The target is the GspL periplasmic domain-containing protein from Klebsiella.

Target sequence: MPLVDRLSALQNILSETPGIRLRALSWDAAGNRLQLDIAAVSSRALEQFTQRAQPRFRVRPGDMITKPDGIEGQLTLEENDG

Starting binder sequence: MEETIVTIKKIRDGETLYLILEDEKGNKILLRFAFPSKKAREEHFDPAVNLAKKIAEIIYPNPKIIEKEVPGNGN

The predicted pose of the binder on its target:
Amino acid sequence: MPLVDRLSALQNILSETPGIRLRALSWDAAGNRLQLDIAAVSSRALEQFTQRAQPRFRVRPGDMITKPDGIEGQLTLEENDG
Amino acid sequence: MEETIVTIKKIRDGETLYLILEDEKGNKILLRFAFPSKKAREEHFDPAVNLAKKIAEIIYPNPKIIEKEVPGNGN
């Protein structure tokens, strides 16, 4: 999947998932993964983001920190094998 | 009605594109794209900037977006 299509998909998922704030994004051609640092206002917001991303990406959760005001952590969006 | 000034700093550093979204309070969002070539970087430059603008529009309810080209190393 071309990078432009991956960026468009991410843009749409973010716009559809209120309560998710992107803190950082890293991509490189070698791995072709979107590495995201995010903040979610709730576990439900994080779950909604993951569910919306899964049809287009394999979602690989990293370390997550639960705080009284939300969840912060890393997600990797990988190319889906389908 | 509050406007939020969001500056998008556009930095070319070799084959890598950094886009830094910074608000008036100094909060920063870093977008890093490591391309296989400068040609690929330039082919994806406008789409990457468009993503940065859309991210600002998602995060801030009324953003005033300012774009700024910043010199990078070795360009």

All structures and binding outcomes here are computational predictions, and none has been measured in an experiment.

The first mutant combines F33E and K54R in the binder and ranks far lower than the starting design, which remains the incumbent. Phe33, on the binder's third strand, normally rests against target Leu7, Leu25 and Trp27, while Lys54 on the binder's helix meets target Gln11. The mutant cannot be placed reliably on the target. A charged glutamate in that hydrophobic patch is the likelier cause, though the two mutations are not separated here.

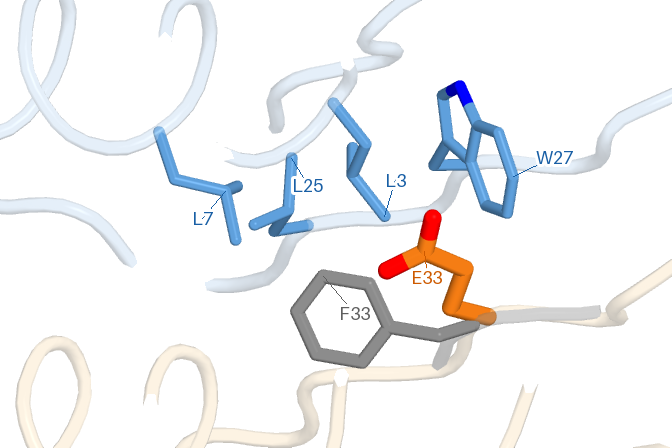
F33E laid onto the earlier design's pose, with the old side chain in gray, the new one in orange, and target Leu3, Leu7, Leu25 and Trp27 in blue. Each close-up shows one of several predicted models, with close polar atoms joined by dashes; the description keeps to bonds found in a majority of the models.

L30I leaves predicted binding about the same and is not kept. This third-strand position forms a backbone hydrogen bond with target Leu25 both before and after the mutation. A main-chain contact plausibly has little reason to favor leucine over its isomer.

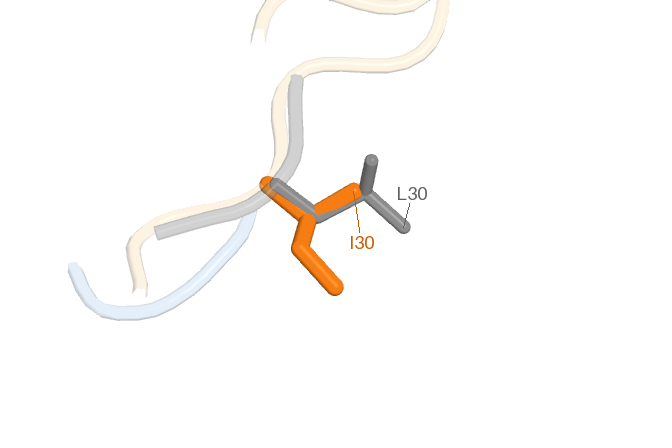
L30I in the binder, with no target residue near enough to be drawn.

With I55V, the binder ranks level with the incumbent, which stays. Valine is shorter by a methylene group but still reaches target Leu22 from the helix, so either branched hydrophobic residue appears to serve.

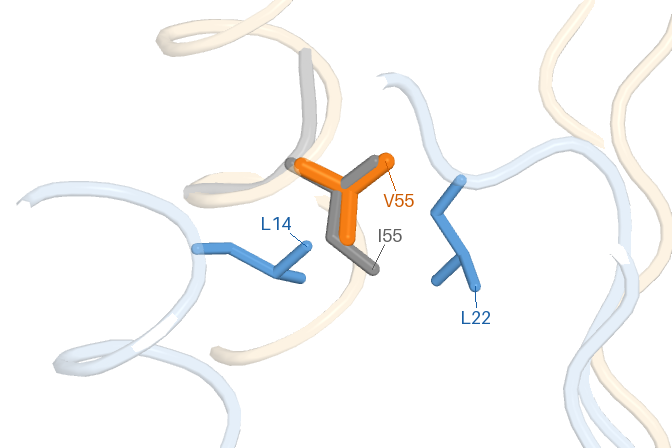
I55V beside target Leu14 and Leu22.

P36A is predicted to improve binding and becomes the incumbent. Pro36, in the binder's loop after the third strand, lies against target Ala29, whereas alanine only grazes it. The contacts therefore do not explain the gain. Removing proline's backbone constraint may let the end of the strand settle more comfortably.

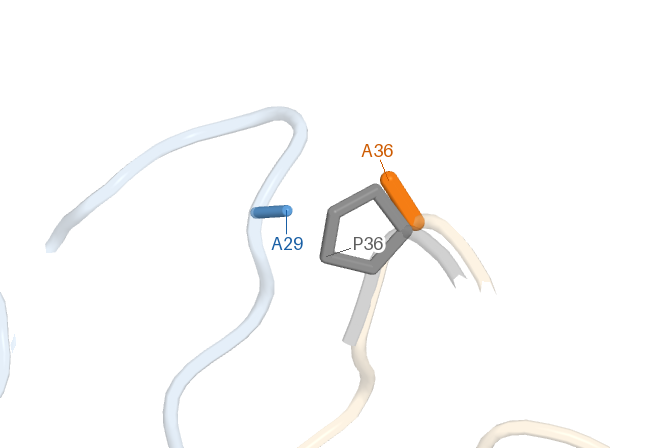
P36A next to target Ala29.

R32Y underperforms in silico and is dropped. Tyrosine preserves this strand position's backbone hydrogen bonds to target Leu25 and Trp27 and still lies against Ser26, but loses arginine's hydrogen bond to that serine. Elsewhere, binder Leu51 picks up contact with target Gln11. The cost could come from the missing bond or from a rigid aromatic ring fitting poorly across the paired strands.

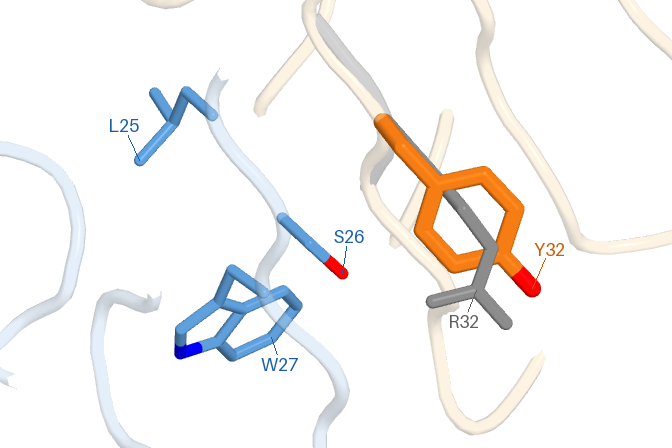
R32Y with target Leu25, Ser26 and Trp27.

Pairing L31V with F35M brings a large predicted loss, and neither is kept. In the incumbent, Leu31 on the strand touches target Leu25, and Phe35 in the following loop covers target Leu3 and Trp27. No dependable bound arrangement emerges for the mutant. Valine has less reach and methionine lacks a flat aromatic face, so either could undermine the hydrophobic packing.

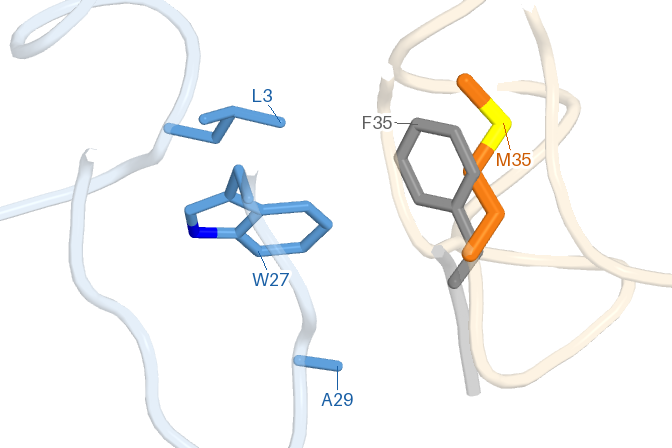
F35M laid onto the earlier design's pose, with target Leu3, Trp27 and Ala29.

The mutant carrying L31V and R32F is expected to be a much weaker binder and is set aside. It shortens the side chain facing target Leu25 and replaces the arginine that hydrogen-bonds to target Ser26 with a nonpolar ring. Its placement is too uncertain to assign new contacts. L31V now features in two large losses, but an aromatic residue at binder position 32 has also been unfavorable alone, so the cause stays open.

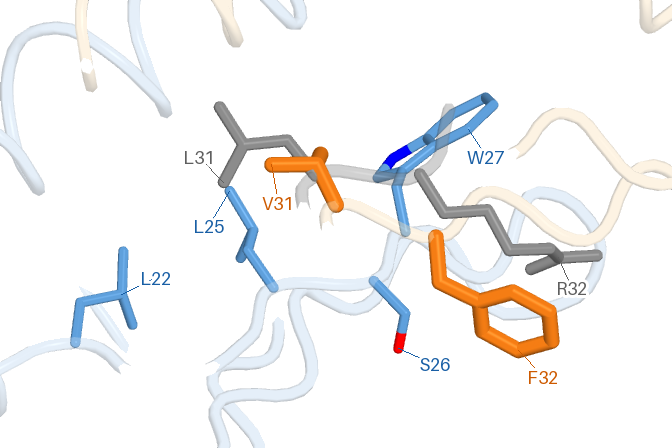
R32F and L31V with target Leu22, Leu25, Ser26 and Trp27.

H44L makes no appreciable difference in silico, and the incumbent stands. His44 on the binder's helix rests on target Leu3, while leucine only brushes Leu3 and Val4. The histidine's closer contact seems to contribute little.

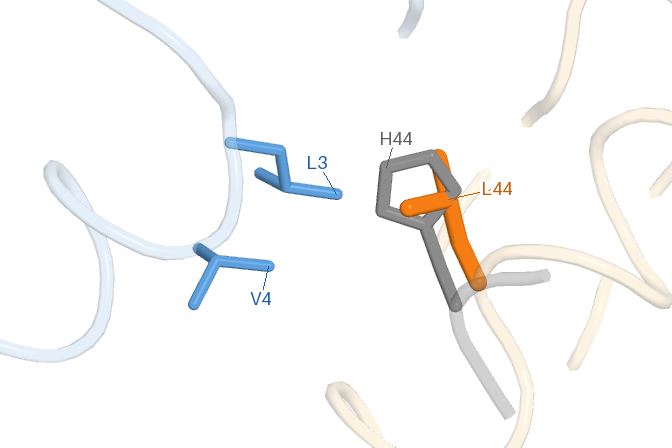
H44L near target Leu3 and Val4.

A36V ranks alongside the incumbent and is not adopted. Like alanine, valine makes only glancing contact with target Ala29, consistent with this loop position accepting a small residue other than proline. A salt bridge appears between binder Arg32 and target Asp28, without any evident benefit.

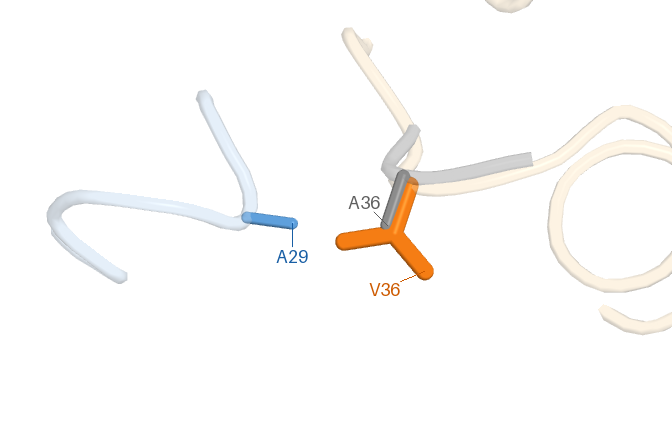
A36V beside target Ala29.

Together, A34Y and F35N are predicted to impair binding severely, and both are discarded. Binder Ala34 ends the strand, forming backbone hydrogen bonds with target Trp27 and Ala29 and touching Asp28. The mutant has no trustworthy docked position. Small, polar asparagine is probably a poor replacement for Phe35 against target Leu3 and Trp27, although the bulky tyrosine may contribute.

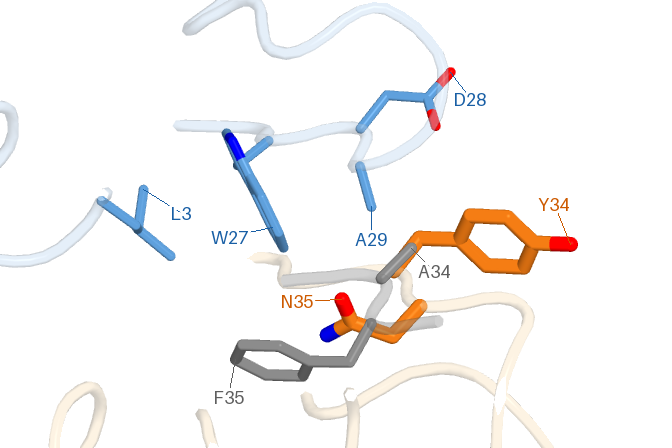
A34Y and F35N with target Leu3, Trp27, Asp28 and Ala29.

K54A is neutral for predicted binding, so the incumbent keeps its lysine. Alanine still contacts target Gln11 from the helix, which suggests that neither a long side chain nor a positive charge is needed here.

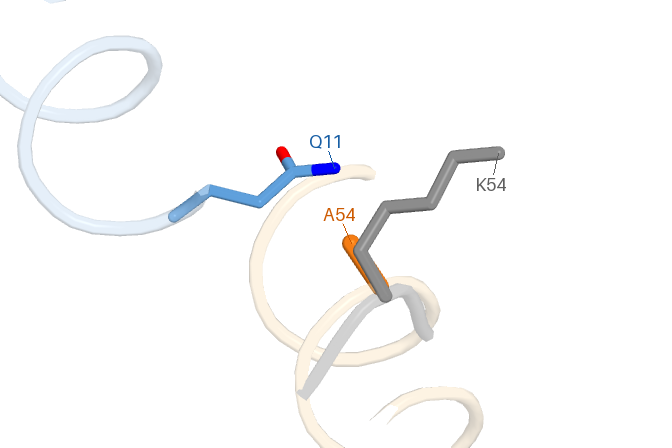
K54A next to target Gln11.

I59V neither outperforms nor underperforms the incumbent in silico and is not carried forward. Ile59, toward the end of the binder's helix, only skims target Leu22 in the incumbent, and valine makes no consistent contact with the target. There is apparently little hydrophobic packing to lose.

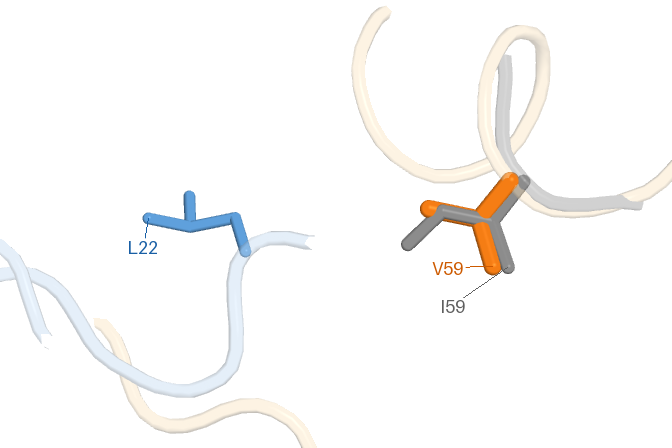
I59V with target Leu22.

For A34K, the ranking is essentially unchanged, and alanine stays. Lysine retains the backbone hydrogen bonds to target Trp27 and Ala29 and the contact with Asp28, while binder Arg32 gains a salt bridge to that aspartate. Position 34 thus accepts a long side chain. This points toward F35N in the earlier A34Y and F35N pair, though lysine does not test whether a ring fits.

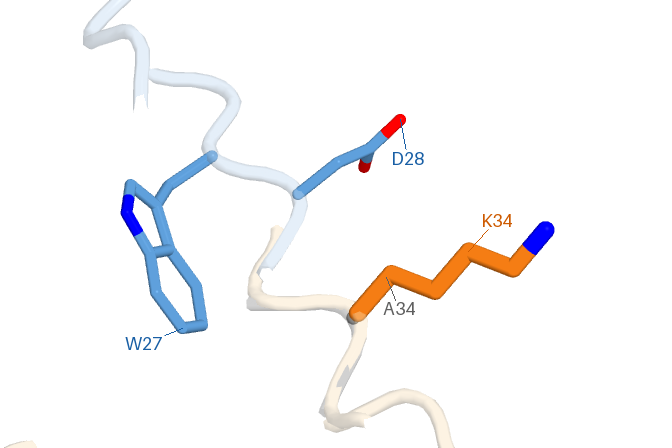
A34K alongside target Trp27 and Asp28.

Combining I29Y and R32E gives a large predicted loss, leaving the incumbent in place. On the binder's strand, Ile29 lightly touches target Leu22, Arg23 and Ala24, and tyrosine loses the touch on Ala24. Glutamate keeps the backbone pairing of Arg32 and even a hydrogen bond to target Ser26. Such small contact changes do not account for the result. Repulsion between binder Glu32 and target Asp28 is one possibility, but the tyrosine cannot be excluded.

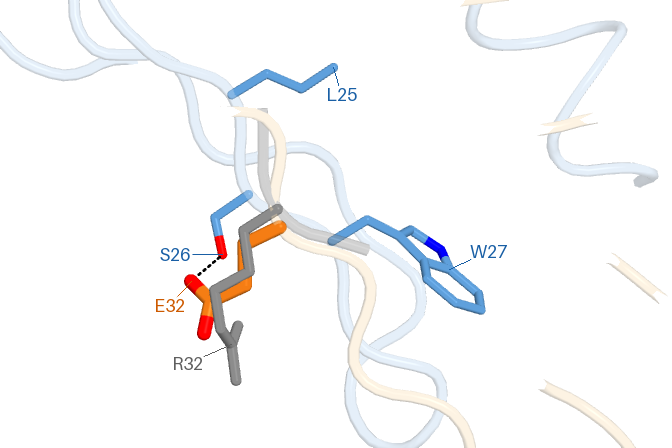
R32E with target Leu25, Ser26 and Trp27.

E15K has no clear effect on predicted binding and is not retained. Neither residue makes lasting contact with the target from this binder loop, which probably explains why the charge reversal is tolerated.

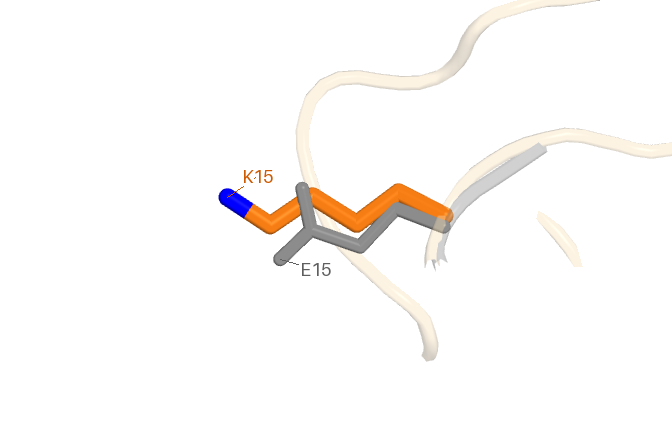
E15K in the binder, with no target residue close enough to appear.

I59Q outperforms the incumbent in silico and is carried forward with P36A. Where isoleucine only grazes target Leu22, glutamine lies against Arg21 and Leu22 and hydrogen-bonds to the Leu22 backbone. Binder Leu51 also gains contact with target Gln11. An amide can satisfy an exposed backbone group on the target's strand, as neither isoleucine nor valine can, and this likely underlies the gain.

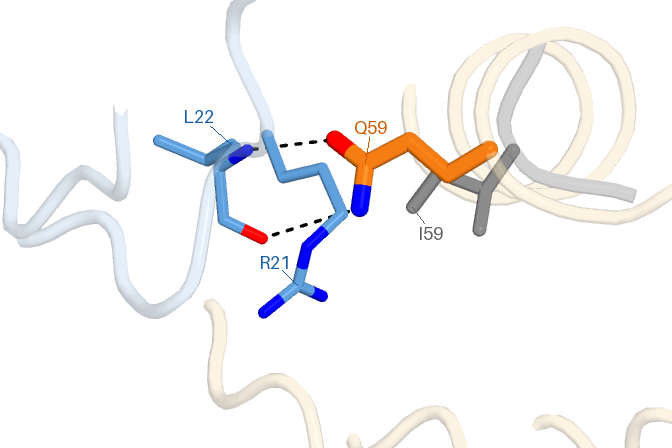
I59Q beside target Arg21 and Leu22.

R32M ranks about even with the new incumbent, so arginine remains. Methionine keeps the backbone hydrogen bonds to target Leu25 and Trp27 and rests against Ser26 without hydrogen-bonding to it. That side-chain bond therefore looks dispensable, at least with binder Gln59 present. The earlier loss with tyrosine more plausibly reflects its shape, since arginine and methionine are both long and flexible.

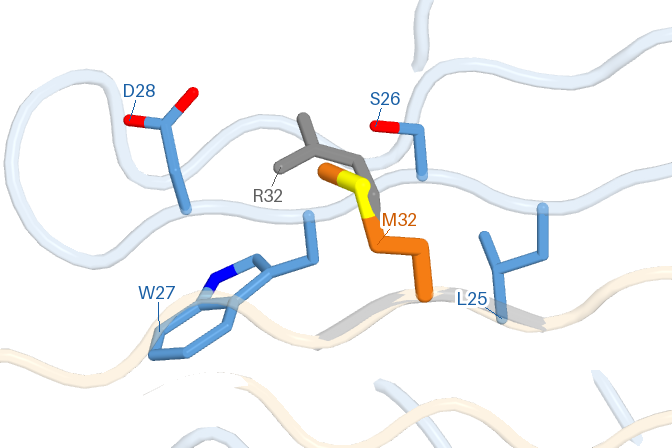
R32M with target Leu25, Ser26, Trp27 and Asp28.

A mutant with F35I and A36L is expected to be a weaker binder and is not kept. Both loop positions lose steady contact with the target: position 35 leaves Leu3 and Trp27, and position 36 gives up its faint touch on Ala29. Hydrophobicity alone seems insufficient to replace the phenylalanine ring, although the larger residue at position 36 may also displace the loop.

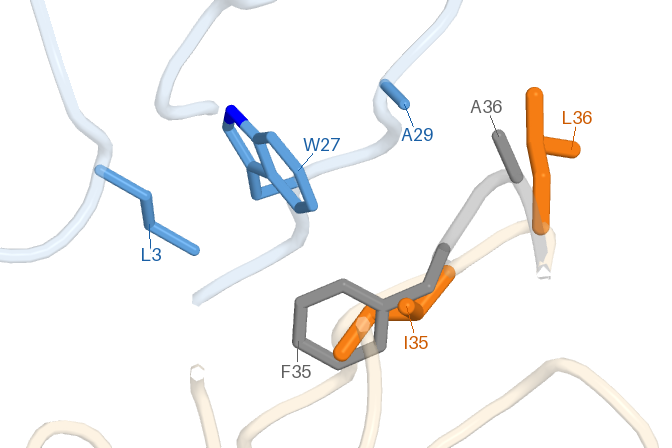
F35I and A36L with target Leu3, Trp27 and Ala29.

L30F with L51F yields a predicted gain, and both join the incumbent. Binder Phe30 makes the same backbone hydrogen bonds to target Arg23 and Leu25 as the leucine it replaces. On the binder's helix, Leu51 reaches target Leu7 and Gln11, whereas Phe51 extends to Leu10, Leu22 and Leu25 as well. Binder Phe33 gains contact with target Leu3 and binder Ile58 with target Gln11, while binder Leu31 loses its contact with target Leu25. The ring at position 51 appears to fill a hydrophobic space between the target's helix and strand, making it the likelier contributor, but neither mutation is tested alone.

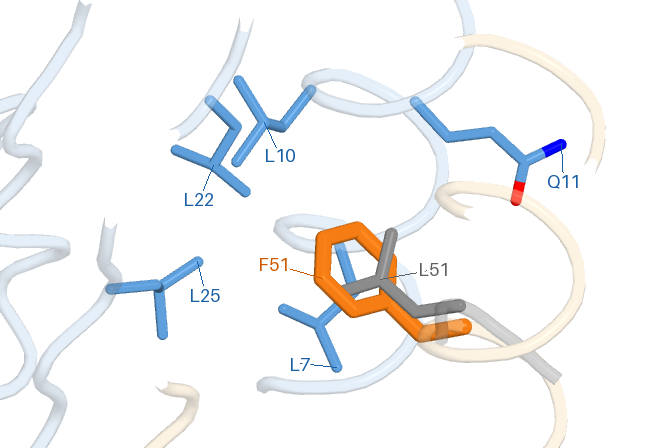
L51F among target Leu7, Leu10, Gln11, Leu22 and Leu25.

The best design overall carries L30F, P36A, L51F and I59Q, and it ranks far higher than the start, with a confidently predicted interface.

Final binder sequence: MEETIVTIKKIRDGETLYLILEDEKGNKIFLRFAFASKKAREEHFDPAVNFAKKIAEIQYPNPKIIEKEVPGNGN

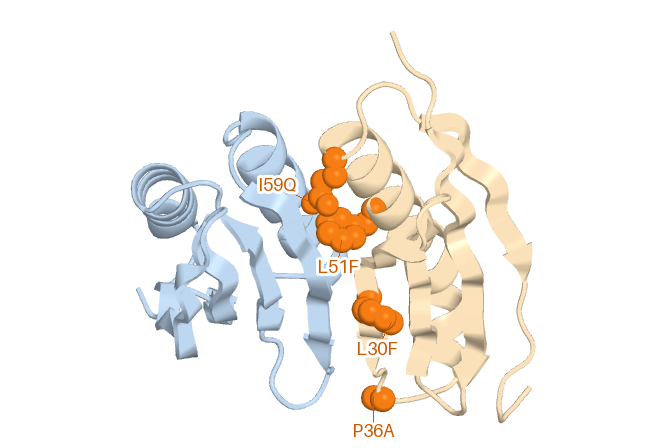
The whole final complex, with the target in pale blue, the binder in pale orange and the side chains that differ from the start as orange spheres.

The predictions favor a binder that pairs a strand with the target's Arg23 to Ala29 segment and covers the neighboring hydrophobic surface. Binder positions 30, 32 and 34 supply the backbone hydrogen bonds. Their side chains have some freedom: leucine, isoleucine or phenylalanine at 30, alanine or lysine at 34, and a flexible arginine or methionine at 32.

The hydrophobic cover comes chiefly from binder Phe33, Phe35 and Phe51, whose rings lie against the target's leucines and Trp27. From the helix, binder Pro47, Ile55 and Ile58 add nonpolar contact, with valine serving equally well at 55. At the ends of the interface, the predictions prefer a small residue over proline at binder position 36, and a glutamine at 59 that can hydrogen-bond to the backbone of target Leu22. Binder positions 15, 44 and 54 tolerate the single mutations tried.

The predictions disfavor tyrosine at binder position 32. On the less direct evidence of paired mutations, they also argue against phenylalanine or glutamate there, tyrosine at 29, a shorter side chain at 31, a charge at 33 and loss of the aromatic ring at 35.